Researcher: The target is the pentacotripeptide-repeat region of a PRORP domain-containing protein from Pentapetalae: MVEGYRSNGKMEAAREVFEAMPQRNFFVWSSMISGYCKKGDVREAKFIFDRIPVRNLVNWNSLISGYAQNGFSEEALKAFGKMQAEGFEPDEVTVVSVLSACAQSGRLDVGKNIHDMLGHKRIKLSQIVLNALVDMSGHSWTVQGGS

The starting binder is a nanobody: QVQLVESGGGLVQAGGSLRLSCAASGRTFSNADMGWFRQAPGKEREIVGAIEYIVGFQYYADSVRGRVTISRDYAQNTVYLQMNSLKPEDTAVYYCAAKDPGGYRGITREEDVDYWGQGTQVTVSS

In silico complex, binder last:
Amino acid sequence: MVEGYRSNGKMEAAREVFEAMPQRNFFVWSSMISGYCKKGDVREAKFIFDRIPVRNLVNWNSLISGYAQNGFSEEALKAFGKMQAEGFEPDEVTVVSVLSACAQSGRLDVGKNIHDMLGHKRIKLSQIVLNALVDMSGHSWTVQGGS
Amino acid sequence: QVQLVESGGGLVQAGGSLRLSCAASGRTFSNADMGWFRQAPGKEREIVGAIEYIVGFQYYADSVRGRVTISRDYAQNTVYLQMNSLKPEDTAVYYCAAKDPGGYRGITREEDVDYWGQGTQVTVSS
């Protein structure tokens, strides 16, 4: 029995349980979003996300990370912009996901703006964030030097 | 010595259009969120819309959604508010707002704003 079938069956069963729940906490919402994103089904993940009555940072991070991991870099950037417009503060998970999207899409302008934001917000930089900044810069150097 | 100066306000008939401008000086605002608020007589000042600087995402209050557009001219250090299909309830003083990158949130409330313009009156007649 292939893992693809078991994974698909798990999501179908999970969806049935999810739809039957009288109340859903933020963990259930984020688990469904992450589950669909792992299948590459970002459309269903977005549909679940749009149904959340009151969103939190974990919900946003699940969607943004899901978009970035599945190669939907512009959608990840748009979701990040909307997250901030709704008043949510980015954390380390947010930043790493968005920097990955910047590197994949060649959006150096966005990556530079994020780096500037980090300096002004006194966000503690972990090694993971520092590595993401270096990776983004390396892509930018390659593109700039190739011109 | 940061200054935000609005222009383009005035009297317009219902259904008409206006374009407000906000010229910023004293620094470059390419790395700042910018937006527009308004205050009608006897009401609290409320957001109209904003554009955040990181990705360029534009957002608007529900009361004006579909009728206004925010844009920026980075070379002129200017933000615009194009207002269409104006209604008498859009009558207010309109304020330009800007926020330095050091804040965590985008512009959604007055307390998010670091710099205010003087305001420009928009009056929409029946």

How does it sit, numbering each chain sequentially rather than by an antibody scheme?

Modeller: None of these binders has been made or assayed, so structures and outcomes alike are predictions. CDR2 lies against the target's helices. Its Tyr53 and Ile54 hydrogen-bond through their backbones to target Asn113, while Ile54, Val55, Phe57 and Tyr59 cover a patch including target Leu77, Phe80, Gly81 and Ala85. In CDR1, Asn31 bonds to target Asp116. CDR3 reaches target Gln84, His120, Lys121 and the loop around Glu89.

Researcher: The first trial is F57Y in CDR2, where Phe57 rests on target Gly81, Lys82 and Ala85. Would you expect it to help the binder engage?

Modeller: Yes, it should help, and it is kept. Tyr57 retains those contacts and adds target Lys78. The hydroxyl probably extends the ring's reach toward a polar neighbour while preserving its flat packing face.

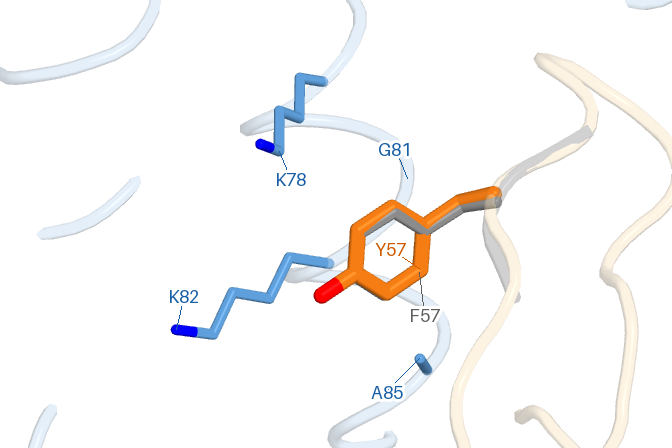
F57Y beside target Lys78, Gly81, Lys82 and Ala85, with the old side chain gray, the new one orange and target residues blue. These views use one predicted model apiece and draw its polar contacts as dashes; the discussion ignores those that don't recur across predictions.

Researcher: Next is G102V/Y104F/G106D in CDR3. Gly102 grazes target His120 and Lys121. Tyr104 now lies against target Glu89, Pro90, Met117 and Lys121, and both it and Gly106 make backbone hydrogen bonds to target Gln84. Is complex formation favoured or disfavoured?

Modeller: Strongly disfavoured in the prediction, compared with the best design so far. No reliable pose emerges. There may be little room for a side chain at binder position 106, but the replacements cannot be separated.

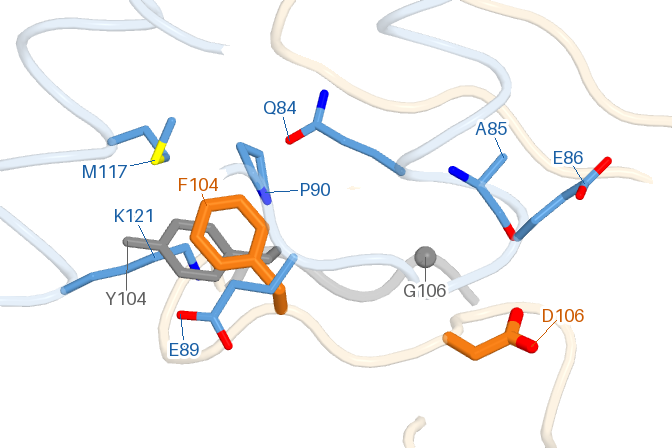
Y104F and G106D near target Gln84, Glu89, Pro90, Met117 and Lys121.

Researcher: G102H alone replaces that glycine at the edge of target His120 and Lys121. Is it beneficial, detrimental or neutral?

Modeller: Neutral, as modelled, and it is not kept. His102 finds no lasting partner, which suggests the ring is accommodated without contributing.

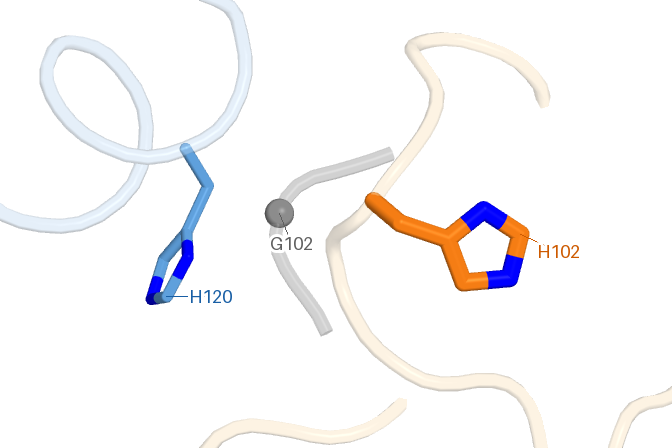
G102H beside target His120.

Researcher: Y59E replaces the CDR2 tyrosine lying on target Ala85. Does it reduce affinity?

Modeller: Yes, predicted affinity decreases, so Tyr59 stays. Glu59 makes no stable contact. A carboxylate is presumably a poor substitute for a ring covering alanine's methyl group.

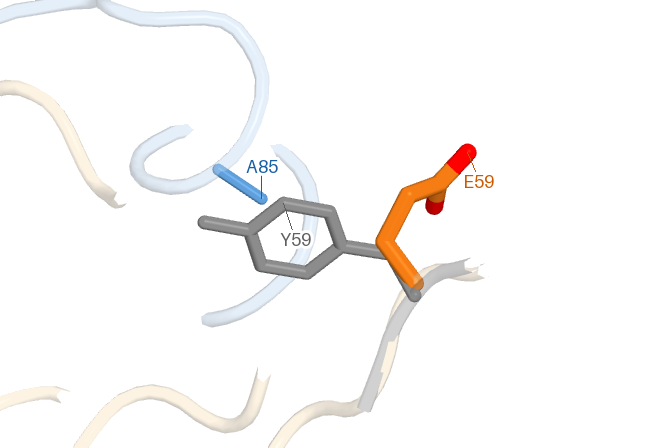
Y59E beside target Ala85.

Researcher: Y53R/Y104I changes both loops. Tyr53 packs against and bonds to target Asn113, while Tyr104 touches target Gln84, Glu89, Pro90, Met117 and Lys121. Should this help engagement?

Modeller: No, it should hinder it, and the pair is dropped. Arg53 keeps the backbone bond but leans on target Met117, and Ile104 only skims target Phe88, Glu89 and Lys121. Losing the ring at 53 or placing a branched residue at 104 could be responsible.

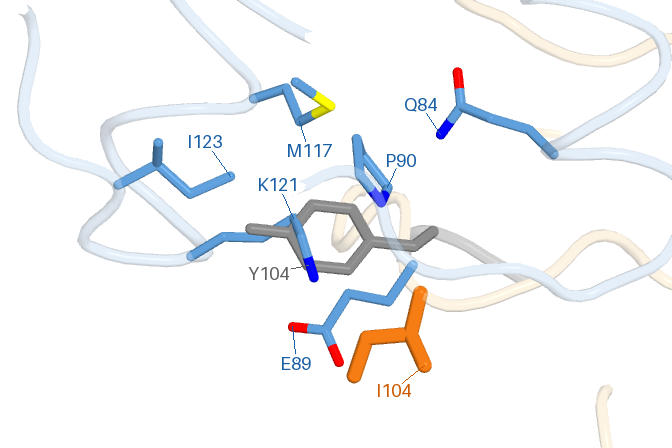
Y104I among target Gln84, Glu89, Pro90, Met117, Lys121 and Ile123.

Researcher: G102T/G103R/Y104G replaces that same well-connected Tyr104, along with Gly102, which brushes target His120 and Lys121, and Gly103, which now has no steady partner. Is complex formation favoured?

Modeller: Favoured, by prediction, making this the best design so far. The contacts do not readily explain it. Thr102 and Arg103 hold nothing steadily, and Gly104 scarcely reaches target Glu89. Binder Arg105 moves from target Gly87 to Gln84, Gly106 loses its backbone bond, and Tyr53 trades its backbone bond to target Asn113 for a side-chain one. Perhaps relocating the glycine lets CDR3 settle more comfortably.

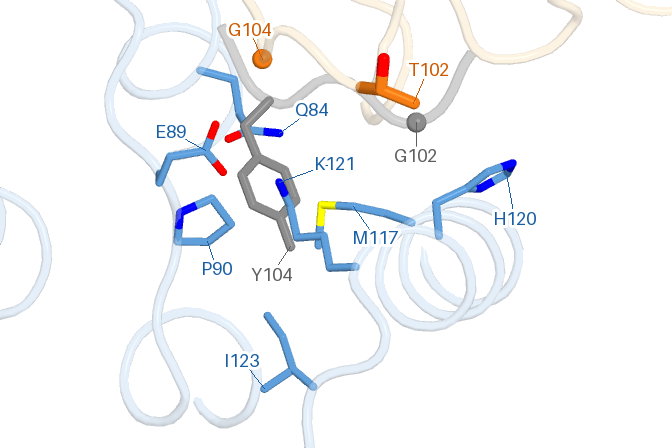
Y104G and G102T near target Gln84, Glu89, Met117, His120 and Lys121.

Researcher: In I54V/P101I, CDR2's Ile54 starts against target Phe80, Asn113, Ile114 and Met117, while CDR3's Pro101 currently has no firm contact. Which label fits: beneficial, detrimental or neutral?

Modeller: Beneficial in the prediction, and both carry forward. Val54 keeps the backbone bond to target Asn113 and nestles against Phe80, Gln84 and Ile114. Ile101 meets target Met117, and its backbone bonds to target Lys121. Binder Glu52, Thr102 and Arg105 gain contacts with target Ala85, His120 and Gln84, respectively. Replacing proline frees a backbone NH, and the two aliphatic side chains may share this hydrophobic patch better.

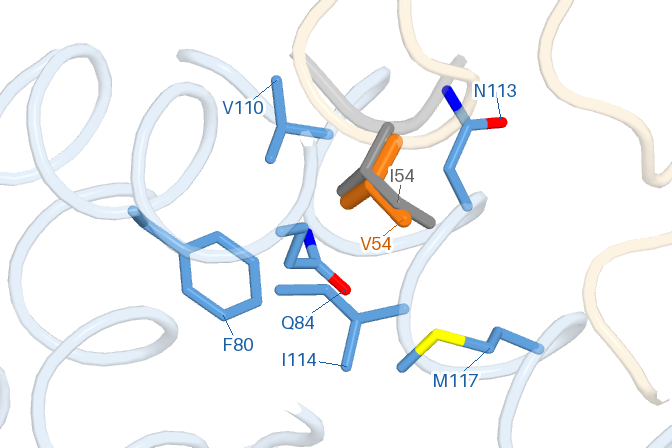
I54V among target Phe80, Gln84, Asn113, Ile114 and Met117.

Researcher: Consider Y53R/V54A/G106V. Tyr53 rests on target Asn113, Val54 occupies the patch at target Phe80 and Ile114, and Gly106 lightly touches target Gln84 and Ala85. Does affinity fall?

Modeller: Yes, predicted affinity falls sharply, and the set is discarded. There is no trustworthy pose to inspect. Alanine may underfill the patch, valine may crowd CDR3, or arginine may stand in poorly for the ring.

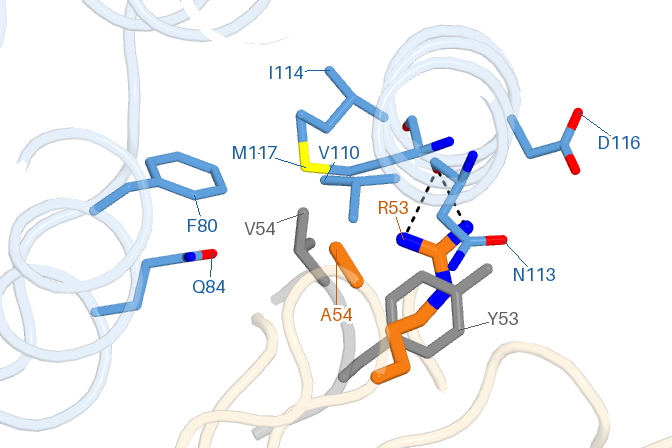
V54A and Y53R near target Phe80, Asn113, Ile114, Asp116 and Met117.

Researcher: N31K/E52G/E110V spans all three CDRs. Asn31 now lies on target His120, Glu52 on target Gly81 and Ala85, and binder Glu110 has no regular contact. Would you expect it to help?

Modeller: No, it should hinder engagement, so it is not adopted. Lys31 forms a salt bridge with target Asp116, and binder Tyr53 gains hydrogen bonds. However, Gly52 loses contact, binder Val55 leaves target Leu77 and Gly81, and Ile101 loses its bond to target Lys121. Those losses plausibly outweigh the new charge pair.

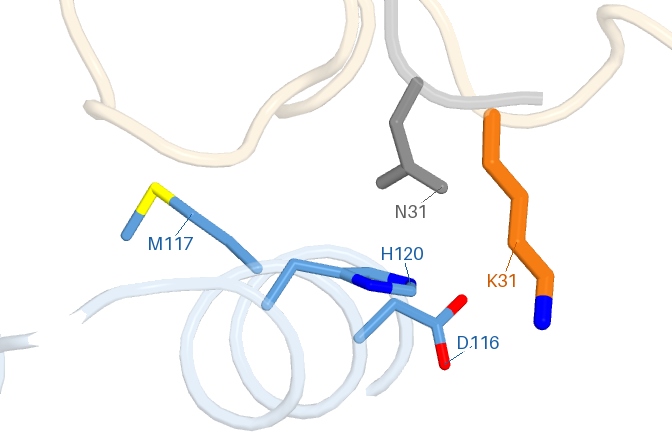
N31K beside target Asp116, Met117 and His120.

Researcher: Y53F/T102I alters Tyr53, against target Asn113, and Thr102, against target His120. Is the complex favoured or disfavoured?

Modeller: Favoured, as computed, and this becomes the best design so far. Phe53 contacts target Asn113 and Met117, with a backbone bond to the former. Ile102 only grazes target His120 and Lys121, but binder Asp100 now bonds to that histidine and Ile101 packs against it. A nonpolar ring may suit methionine, though the gain could equally come from CDR3 adjusting.

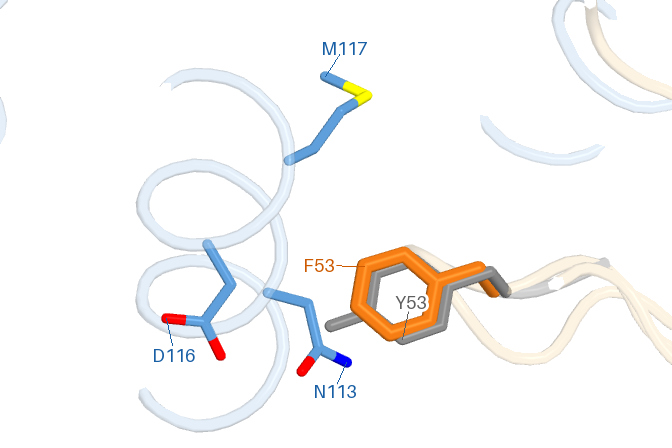
Y53F beside target Asn113, Asp116 and Met117.

Researcher: Take Y57H/Y59R/I101M. Tyr57 covers target Lys78, Gly81, Lys82 and Ala85, Tyr59 shares that alanine, and Ile101 touches target Met117, His120 and Lys121. Beneficial, detrimental or neutral?

Modeller: Predicted to be severely detrimental, with no dependable placement, so nothing is kept. A smaller ring and a positive charge near the target's lysines may spoil CDR2's fit, and flexible methionine could also contribute.

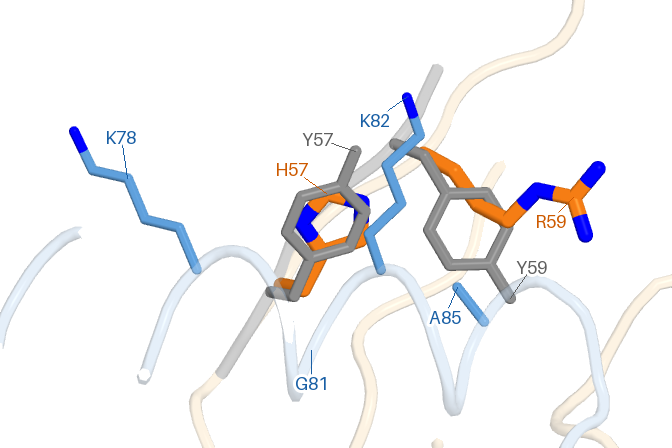
Y57H and Y59R beside target Lys78, Gly81, Lys82 and Ala85.

Researcher: F53N/Y57P replaces the ring on target Asn113 and Met117 and the ring spanning target Lys78 to Ala85. Does it reduce affinity?

Modeller: Yes, expected affinity drops greatly, and both rings stay. The variant has no convincing pose. Both replacements remove broad packing surfaces, and proline might also distort CDR2's backbone.

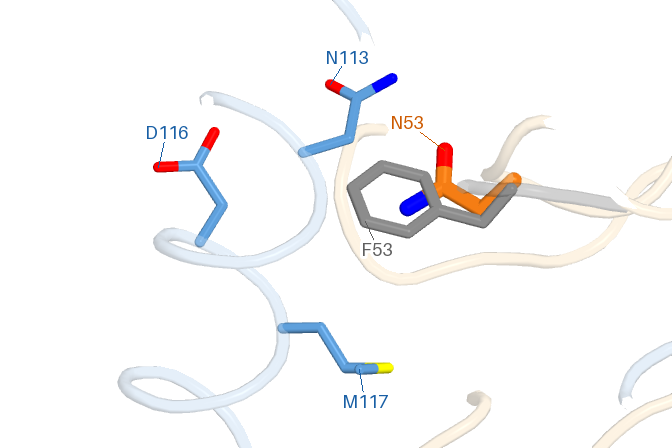
F53N laid onto the earlier design's pose, beside target Asn113, Asp116 and Met117.

Researcher: In A32L/I102T, CDR1's Ala32 has no steady target contact, and Ile102 skims target His120 and Lys121. Should the pair help engagement?

Modeller: No, it should hinder it badly, and it is set aside. The pose shifts: Leu32 holds nothing on the target, and Thr102 brushes target Gln84, Ala85 and Gly87. Binder Asn31, Glu52 and Phe53 lose contacts, while binder Asp73 approaches the like-charged target Asp116. Since Thr102 is tolerated in earlier designs, I suspect leucine crowds the binder's own loops.

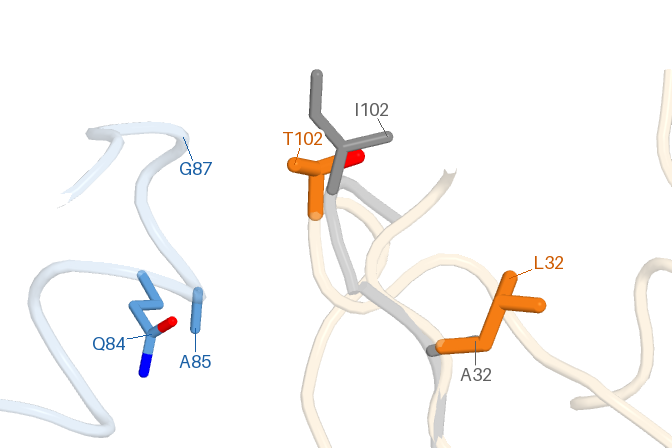
I102T and A32L with target Gln84, Ala85 and Gly87, the old binder laid onto the new pose.

Researcher: F53Y/I107M changes Phe53, on target Asn113 and Met117, and CDR3's Ile107, which lacks a stable contact. Is complex formation favoured or disfavoured?

Modeller: Neither; it is predicted to be about the same, and the design stays as it is. Tyr53 still touches target Asn113 but loses the backbone bond and target Met117. Met107 just reaches target Ala85. Either ring seems acceptable at 53, unless the replacements offset each other.

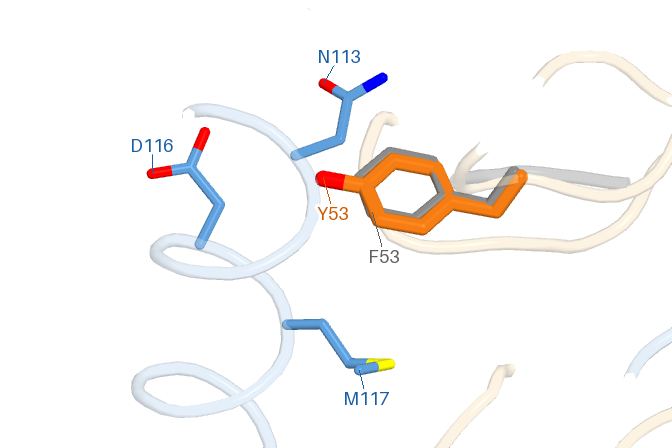
F53Y beside target Asn113, Asp116 and Met117.

Researcher: How would you label F53S/Y57Q? Phe53 sits on target Asn113 and Met117, and Tyr57 on target Lys78, Gly81, Lys82 and Ala85.

Modeller: Highly detrimental by prediction, and not retained. No credible pose results. As with F53N/Y57P, the likely cost is lost aromatic packing, though neither trial tells us which ring matters more.

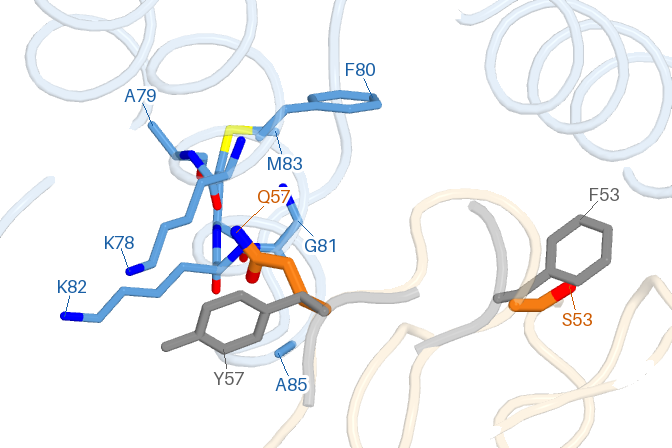
Y57Q and F53S laid onto the earlier design's pose, with target Lys78, Phe80, Gly81, Lys82 and Ala85.

Researcher: In F53Y/D100P/I102T, Phe53 again starts on target Asn113 and Met117, while CDR3's Asp100 bonds to target His120 and Ile102 grazes it. Does affinity decrease?

Modeller: Yes, modelled affinity decreases. Tyr53 hydrogen-bonds to target Asn113 and Asp116, and Thr102 rests on target His120, but Pro100 has no lasting contact. Losing the aspartate's bond may matter, yet this also undoes the helpful Y53F/T102I pair, so proline cannot take all the blame.

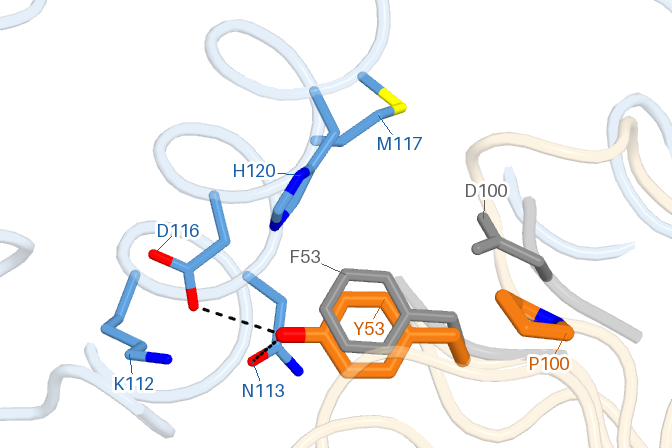
F53Y and D100P near target Asn113, Asp116, Met117 and His120.

Researcher: Which design is best overall?

Modeller: The one carrying Y53F/I54V/F57Y/P101I/G102I/G103R/Y104G. It has a confidently modelled interface and is predicted to bind far better than the start: QVQLVESGGGLVQAGGSLRLSCAASGRTFSNADMGWFRQAPGKEREIVGAIEFVVGYQYYADSVRGRVTISRDYAQNTVYLQMNSLKPEDTAVYYCAAKDIIRGRGITREEDVDYWGQGTQVTVSS

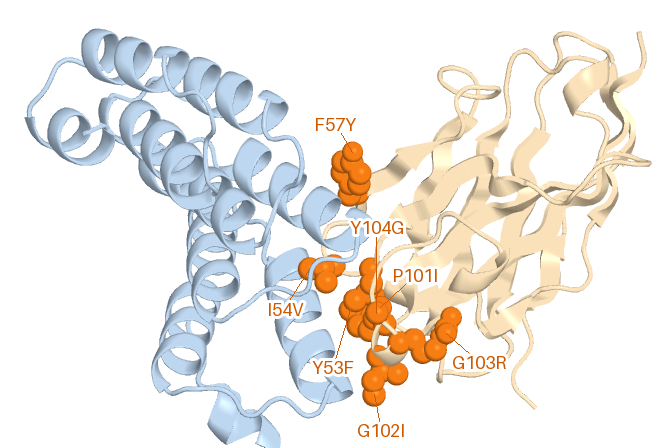
The whole final complex, with the target pale blue, the binder pale orange and side chains that differ from the start as orange spheres.

Researcher: What does this target want from a binder?

Modeller: The predictions favour a CDR2 that packs closely against the helices. That means an aromatic ring at 53 by target Asn113 and Met117, compact hydrophobic residues at 54 and 55 around target Phe80, tyrosine at 57 across target Lys78 to Ala85, and tyrosine rather than glutamate at 59. Only the preferences at 57 and 59 rest on single replacements.

In CDR3, they favour a loop that sets aliphatic Ile101 against target Met117, His120 and Lys121, with polar Asp100 and Arg105 bonding to target His120 and Gln84. Binder position 102 accepts varied side chains, and 104 can be glycine in a suitable loop.

They disfavour combinations that strip CDR2's rings, cut binder positions 52 or 54 down to glycine or alanine, or enlarge binder Ala32 or Gly106. An added salt bridge or hydrogen bond is no assurance of better predicted binding when packing is lost elsewhere.